# Design review: a minibinder for an ABM domain-containing protein

The target was an ABM domain-containing protein from Streptomycetaceae, or possibly one domain of it. Its site was an arginine-rich surface formed mainly by helices and a neighbouring strand.

Target sequence: MLRTVLEMRVHEGREDEFRATWLETARAAALLPGCAGQTLLRDPHDPHLHLIMADWADRASLEAFRNSPQRAELSARLETFRASARRRVLETVAHIPARPTEER

Starting binder, 90 residues: SSSDDEEFIAAFLGDFEFDSAILLKRAKRLPPEDFRRFRRRRRRIKRLMREVARSELSRAEKEDLLNYLSNQLRRFAQRLRREQERRRRQ

Backbone model:
């Protein structure tokens, strides 16, 4: 499983608009085969700093996204908010799931 | 270098080609001189990225430089747009 991490700084005063735009456009990408989810994070101590994390079943799924109209729309919609960006692709090497809640 | 490092670098260059094309399309709305300046800068940055990709630098160093170069083009586009906005107000 691969995780893409896009760290970006959002232009001052545009953070709420950015979040709303991301929610509108990222939903379609999350429906692509092999996408295991997308998460938008904000640093609570630096409100301009955001992370977009997406999980992909394999490299083929990630490449299909990269070549998709969903990726094209997401990139086009988000570019106006980006003061800067940094991309990384990481491999998941270990995961410890949460313990199931016991029922009485 | 490993095949995973080569795949990362190739993916980064493909993403930059795509994302910088979005910037190039928007740059067509600038005055012709500024559009030509942006296009030349984009070509220069693409050449530098290919040189970084071929270099003997570590994966981490290549990643840092490629991200830096990508942001240099983004910042240049932002500067040209701000200059256009200032001129339009006059």
């Amino acid at each position: 499983m691969l995780r893409t991490v896009l760290e970006m700084r959002v232009h001052e005063g545009r953070e709420d608009e950015f979040r709303a735009t991301w929610l509108e456009t990222a939903r379609a990408a999350a429906l692509l085969p092999g996408c295991a989810g997308q998460t938008l994070l904000r640093d609570p101590h630096d409100p301009h700093l955001h992370l977009i994390m997406a999980d992909w079943a394999d490299r083929a799924s990630l490449e299909a996204f990269r070549n998709s109209p969903q990726r094209a729309e997401l990139s086009a919609r988000l570019e106006t908010f980006r003061a800067s960006a940094r991309r990384r692709v990481l491999e998941t090497v270990a995961h410890i799931p949460a313990r199931p809640t016991e029922e009485r | 270098s490993s095949s995973d490092d080569e795949e990362f670098i190739a993916a980064f260059l493909g993403d930059f080609e795509f994302d910088s094309a979005i910037l190039l399309k928007r740059a067509k709305r600038l005055p012709p001189e500024d559009f030509r300046r942006f296009r030349r800068r984009r070509r220069r940055i693409k050449r530098l990225m290919r040189e970084v990709a071929r270099s003997e630098l570590s994966r981490a160093e290549k990643e840092d430089l490629l991200n830096y170069l990508s942001n240099q083009l983004r910042r240049f586009a932002q500067r040209l747009r701000r200059e256009q906005e200032r001129r339009r107000r006059q």

All structures and changes in binding were computed, not measured.

At the start, binder helix 1 lay along the target's helical stretch from R59 to E79, while binder helix 3 followed the target's R82 loop and the strand after it. Below, target residues are always labelled as such; all others belong to the binder.

## Helix 3 along the target's loop and strand

F12Y, L23S and R74V together rendered the binder less potent in prediction than the running best, then the starting design. In helix 1, position 12 only grazed target R87 with either ring, and S23 replaced leucine's packing against target E79 with a hydrogen bond. In helix 3, V74 still rested on target R82 but gave up the salt bridge to target E79. R26 and R81 picked up that glutamate, apparently without compensating, while F8 lost target V89 and F18 lost target S75.

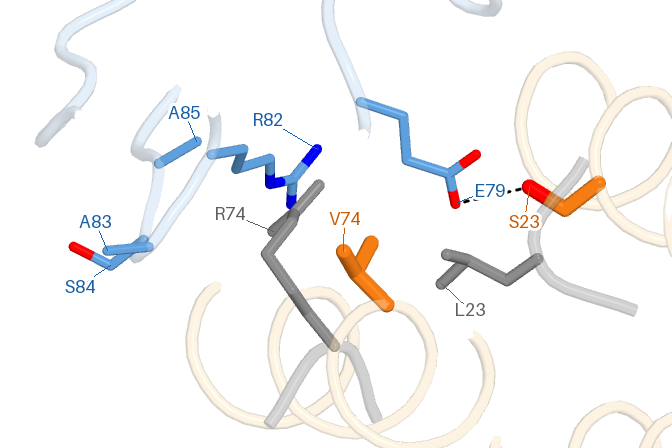
R74V and L23S near target E79 and R82, with old side chains gray, new ones orange and target residues blue. Only one of the repeated predictions is pictured each time, with dashes for its possible hydrogen bonds; some don't hold up in repeat predictions, and the text doesn't count them.

The prediction for N71L, R75Y and Q78T was that they greatly weakened binding. N71 and Q78 had hydrogen-bonded to the backbone of target A85 and R82, respectively, while R75 only brushed target S84. The mutant could not be placed reliably. Leucine's side chain cannot hydrogen-bond and threonine is shorter than glutamine, so losing the backbone bonds was a plausible cause.

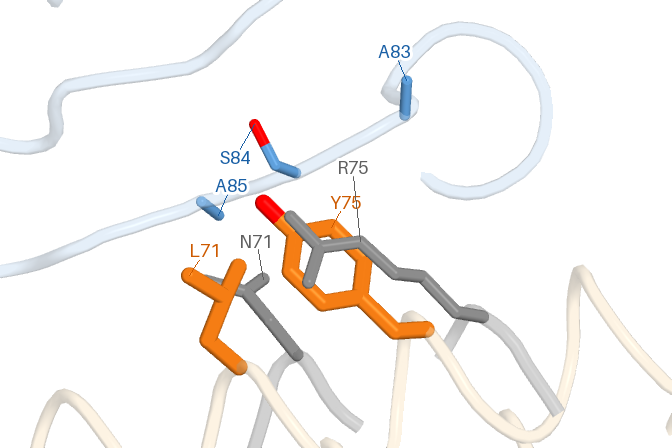
N71L and R75Y beside target A83, S84 and A85.

The binder was next changed by F8W and Q78K, and what followed was a predicted impairment. The bulkier W8 lost phenylalanine's packing against target V89 and found no lasting partner. K78 leaned on target H11 instead of bonding to the backbone of target R82. Either loss could have mattered.

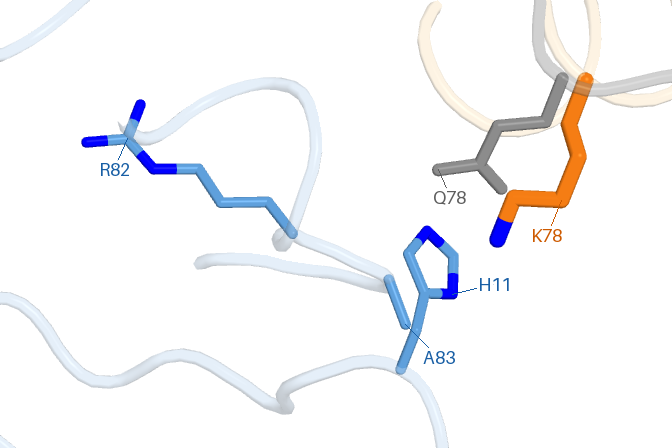
Q78K with target H11, R82 and A83.

G14A, N67F and Q78N versus the running best: stronger predicted binding. N67 had rested on target R86 and hydrogen-bonded to the backbone of target R87; F67 packed against both arginines, whose flat charged groups and long stems suit an aromatic ring. N78 only skimmed target H11, R82 and A83, and A14 made no stable contact, though alanine favors a helix more than glycine does. E63 gained a salt bridge to target R86, while E7, F8 and D15 lost some contacts. The ring was a plausible contributor but was not tested alone. All three edits were carried forward.

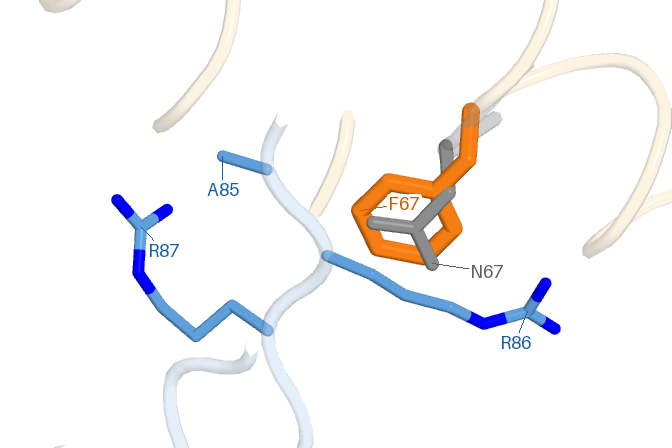
N67F against target A85, R86 and R87.

## Helix 1 and the start of helix 3

On a quick pass, A11E, L23F and S58T seemed to hurt modelled binding. Where alanine had scarcely reached target R66, E11 formed a salt bridge, but it also approached the like charge of target E63. F23 lay against target E79 as leucine had, and loop position 58 stayed out of contact. F18 lost its packing with target S75, and I22 with target E79, which may have outweighed the new bridge.

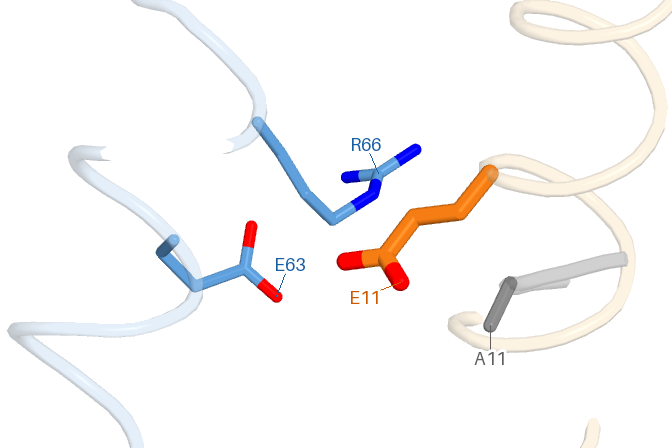
A11E near target E63 and R66.

Introducing L23F and L57G lowered predicted binding. F23 again rested on target E79, and the same F18 and I22 contacts disappeared, although R74 gained packing against target S84. Loop position 57 had no lasting target contact in either form. The larger ring may have shifted helix 1, or glycine may have loosened the loop.

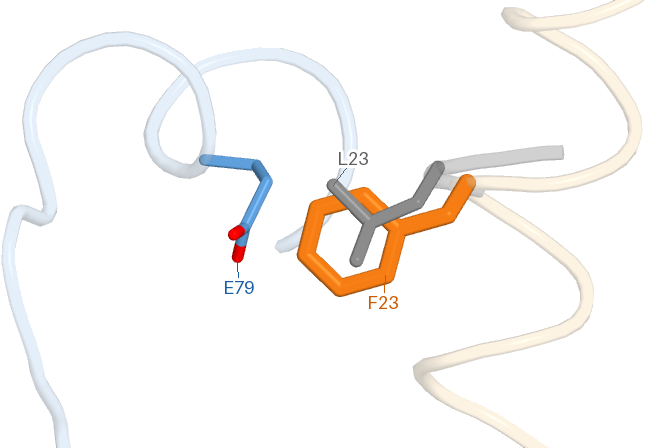
L23F beside target E79.

A11E with E63L rendered the binder less potent in prediction than the running best. This time E11 paired with target R59, still close to target E63. The binder's own E63, once replaced by leucine, lost its salt bridge to target R86, and F18 slipped off target S75. Removing an acid from beside an arginine was a likely cost.

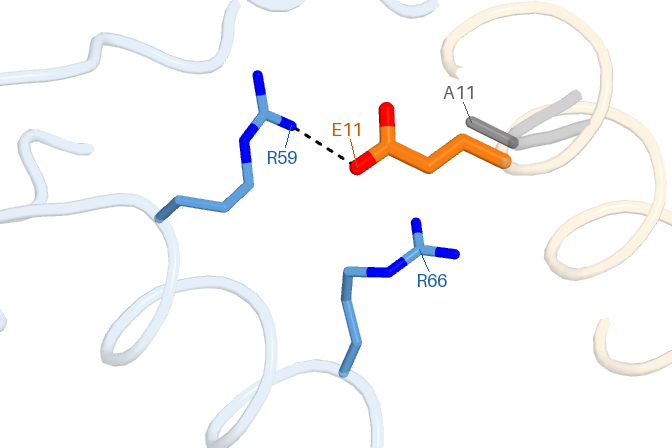
A11E with target R59 and R66.

The expectation for E6Q with E63L was much weaker binding. L63 again gave up the bridge to target R86, while position 6 in helix 1 held no steady contact before or after. Both edits removed negative charge from a binder facing a basic site, but the contacts did not explain why the drop was so large.

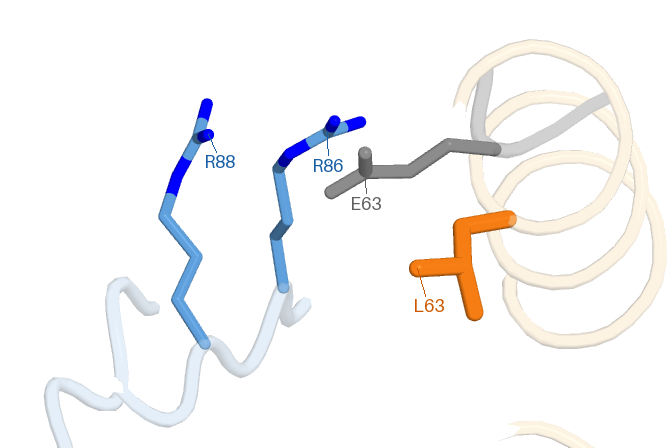
E63L near target R86 and R88.

The binder was then changed by A11E, S20A and R82E, and the computed result was enhanced binding. E11 now bridged both target R59 and target R66, despite the nearby target E63. Position 20 in helix 1 and position 82 in helix 3 had no lasting target contacts, so any help from them was probably indirect, through helix stability or overall charge. Since A11E had also appeared in losing mutants, its value seemed to depend on the accompanying edits. All three were kept in the running best.

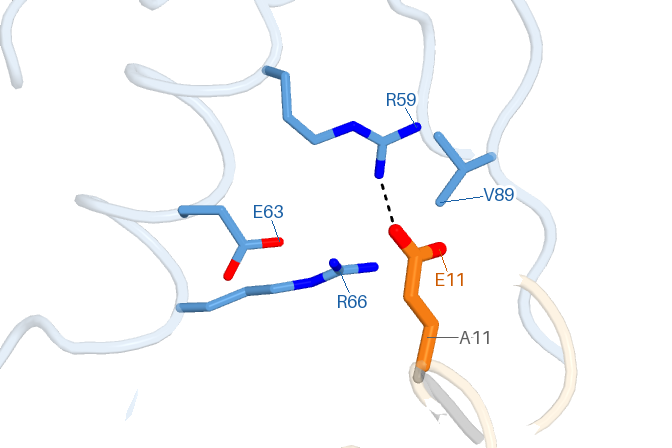
A11E among target R59, E63, R66 and V89.

## The middle of both binding helices

D15Y and N71H versus the running best: far weaker predicted binding. D15 had formed salt bridges with target R66 and R71, and N71 had lain against target S84 while bonding to the backbone of target A85. No dependable arrangement emerged for the mutant. Tyrosine removed the charge, and histidine replaced a compact amide with a ring. Both mutants that altered N71 fared very poorly, though neither isolated it.

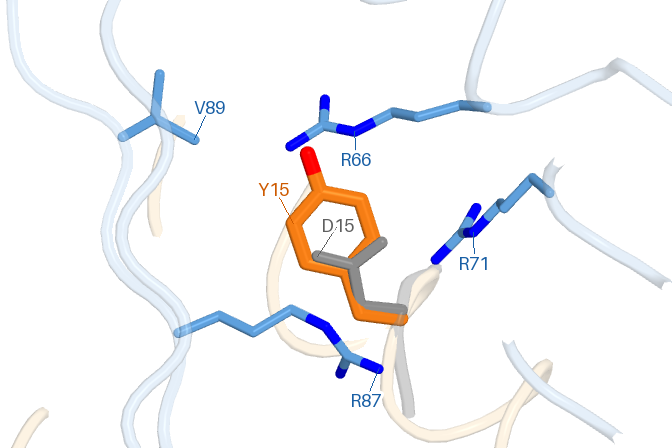
D15Y laid onto the earlier design's pose, near target R66, R71 and R87.

At first look, E11P and F67L seemed to hurt computed binding. Proline gave up the bridges to target R59 and R66 and may have distorted helix 1. L67 kept its packing against target R86 but not target R87, suggesting that leucine covered less of the strand than the ring had. The salt bridges from D15 to target R71 and from D64 to target R86 also went, and D19 came near the like charge of target E79.

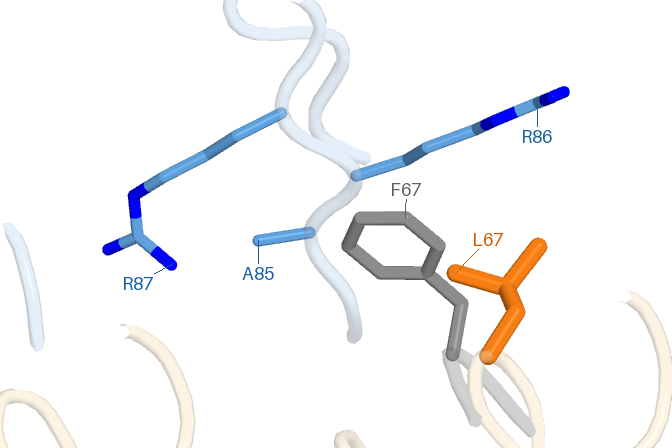
F67L beside target A85, R86 and R87.

Introducing F18R, E63N and F67L sharply lowered predicted binding. F18 had nestled against target R71, A72 and S75, so arginine would have put a positive charge next to one of the target's own. The other edits removed the acid paired with target R86 and the ring spanning target R86 and R87. With the mutant's placement uncertain, these explanations rested on the old contacts alone.

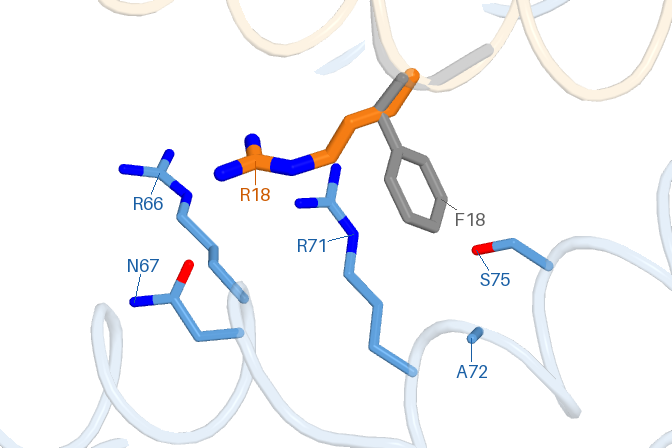
F18R overlaid on the earlier design's pose, with target R71, A72 and S75.

F18L and D19N rendered the binder far less potent in prediction than the running best. Leucine kept position 18 hydrophobic but lacked the broad ring, and asparagine removed the charge that had paired D19 with target R87. The modelled complex was too uncertain to show new contacts, and either edit could have been responsible.

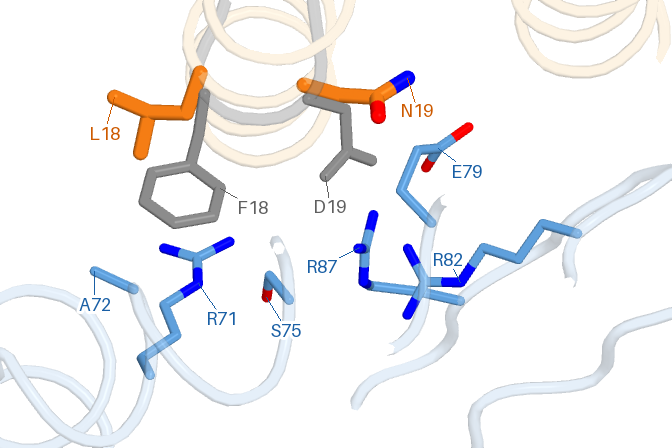
F18L and D19N set on the earlier design's pose, near target R71, A72, S75 and R87.

The forecast for D15S, R26V and R75L was greatly weakened binding. D15 had bridged target R66 and R71, R26 had hydrogen-bonded to target T80, and R75 had only grazed target A83. No trustworthy binding geometry was found. As with D15Y, a steep decline accompanied loss of the aspartate, which suggested, without proving, that its charge mattered.

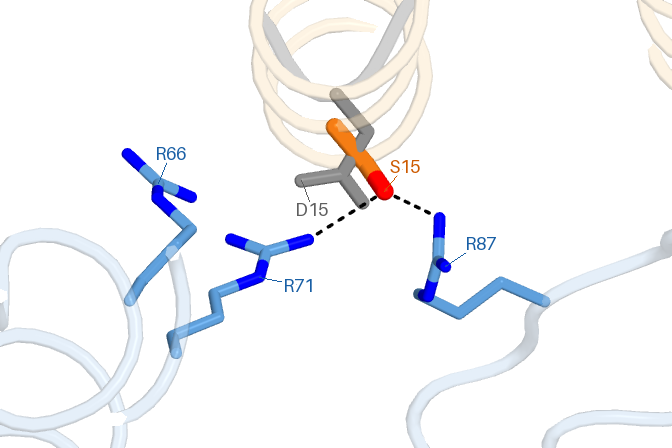
D15S with target R66, R71 and R87.

The binder was changed by F18T and D64Q, and a large predicted impairment followed. The small threonine still met target R71 but no longer covered target A72 or S75. Neutral Q64 made only glancing contact with target R86, where aspartate had formed a salt bridge. Every replacement of F18 had come with a large loss, although always alongside removal of an acid.

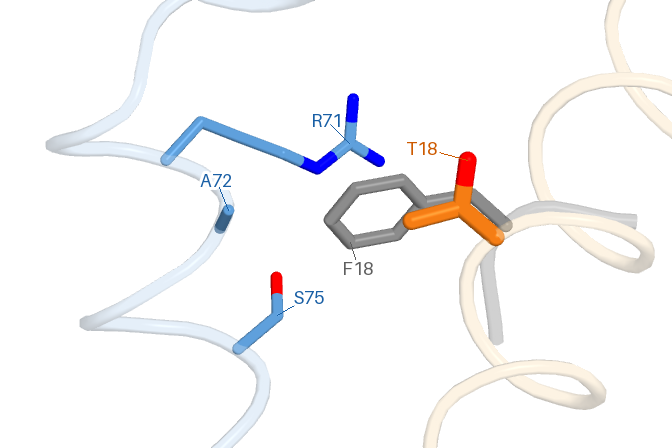
F18T against target R71, A72 and S75.

## Around target E79 and R86

L23F and A77L versus the running best: stronger predicted binding. F23 rested on target E79 as leucine had, presumably along the glutamate's carbon stem, and R26 now packed there too. Position 77 in helix 3 had no stable target contact, though leucine might have improved the binder's internal packing. L23F had appeared in two losing mutants of an earlier design, so the ring alone could not take the credit. Both edits were carried forward.

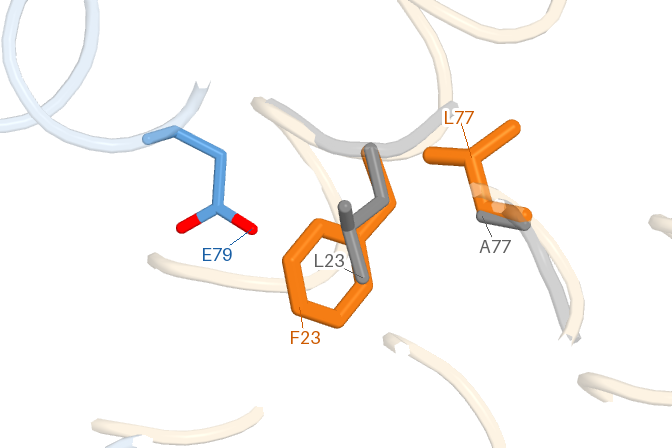
L23F and A77L, shown with target E79.

On a quick pass, S2P and E63L seemed to hurt modelled binding. Position 2, in the opening loop, stayed clear of steady contact. E63 had both packed against and formed a salt bridge with target R86, which leucine merely brushed, and N78 lost a hydrogen bond to the backbone of target R82. Every mutant that removed the acid at position 63 had lost ground, pointing to a preference for charge there.

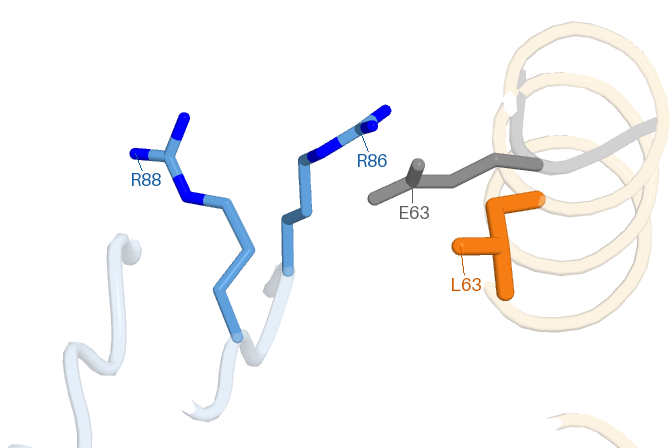
E63L beside target R86 and R88.

## The interface as a whole

The best design overall carried A11E, G14A, S20A, L23F, N67F, A77L, Q78N and R82E. It was predicted to bind far better than the start, and its interface was modelled with confidence.

Final binder: SSSDDEEFIAEFLADFEFDAAIFLKRAKRLPPEDFRRFRRRRRRIKRLMREVARSELSRAEKEDLLFYLSNQLRRFLNRLREEQERRRRQ

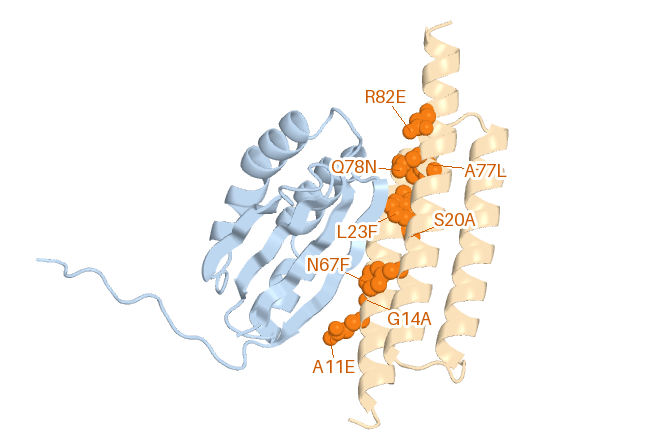
The final complex, with the target pale blue, the binder pale orange and side chains that differ from the start as orange spheres.

The predictions favored acids facing the target's arginines: E11 at target R59, D15 at target R71, D19 at target R87, and E63 and D64 at target R86. Among these charges they favored broad hydrophobic side chains, with F18 over target R71, A72 and S75, and F67 over target R86 and R87. I22, F23 and R26 gathered around target E79, although the case for phenylalanine over leucine at position 23 depended on context. R74 supplied a salt bridge to that glutamate, and the compact amides N71 and N78 bonded to the backbone of target A85 and R82.

The predictions disfavored mutants that neutralized the interface acids, replaced the rings at 18 or 67, gave up the amides at 71 or 78, or put proline into helix 1. Because every mutant combined edits, the best-supported preferences were the recurring ones, especially an acid at 63 and phenylalanine at 18.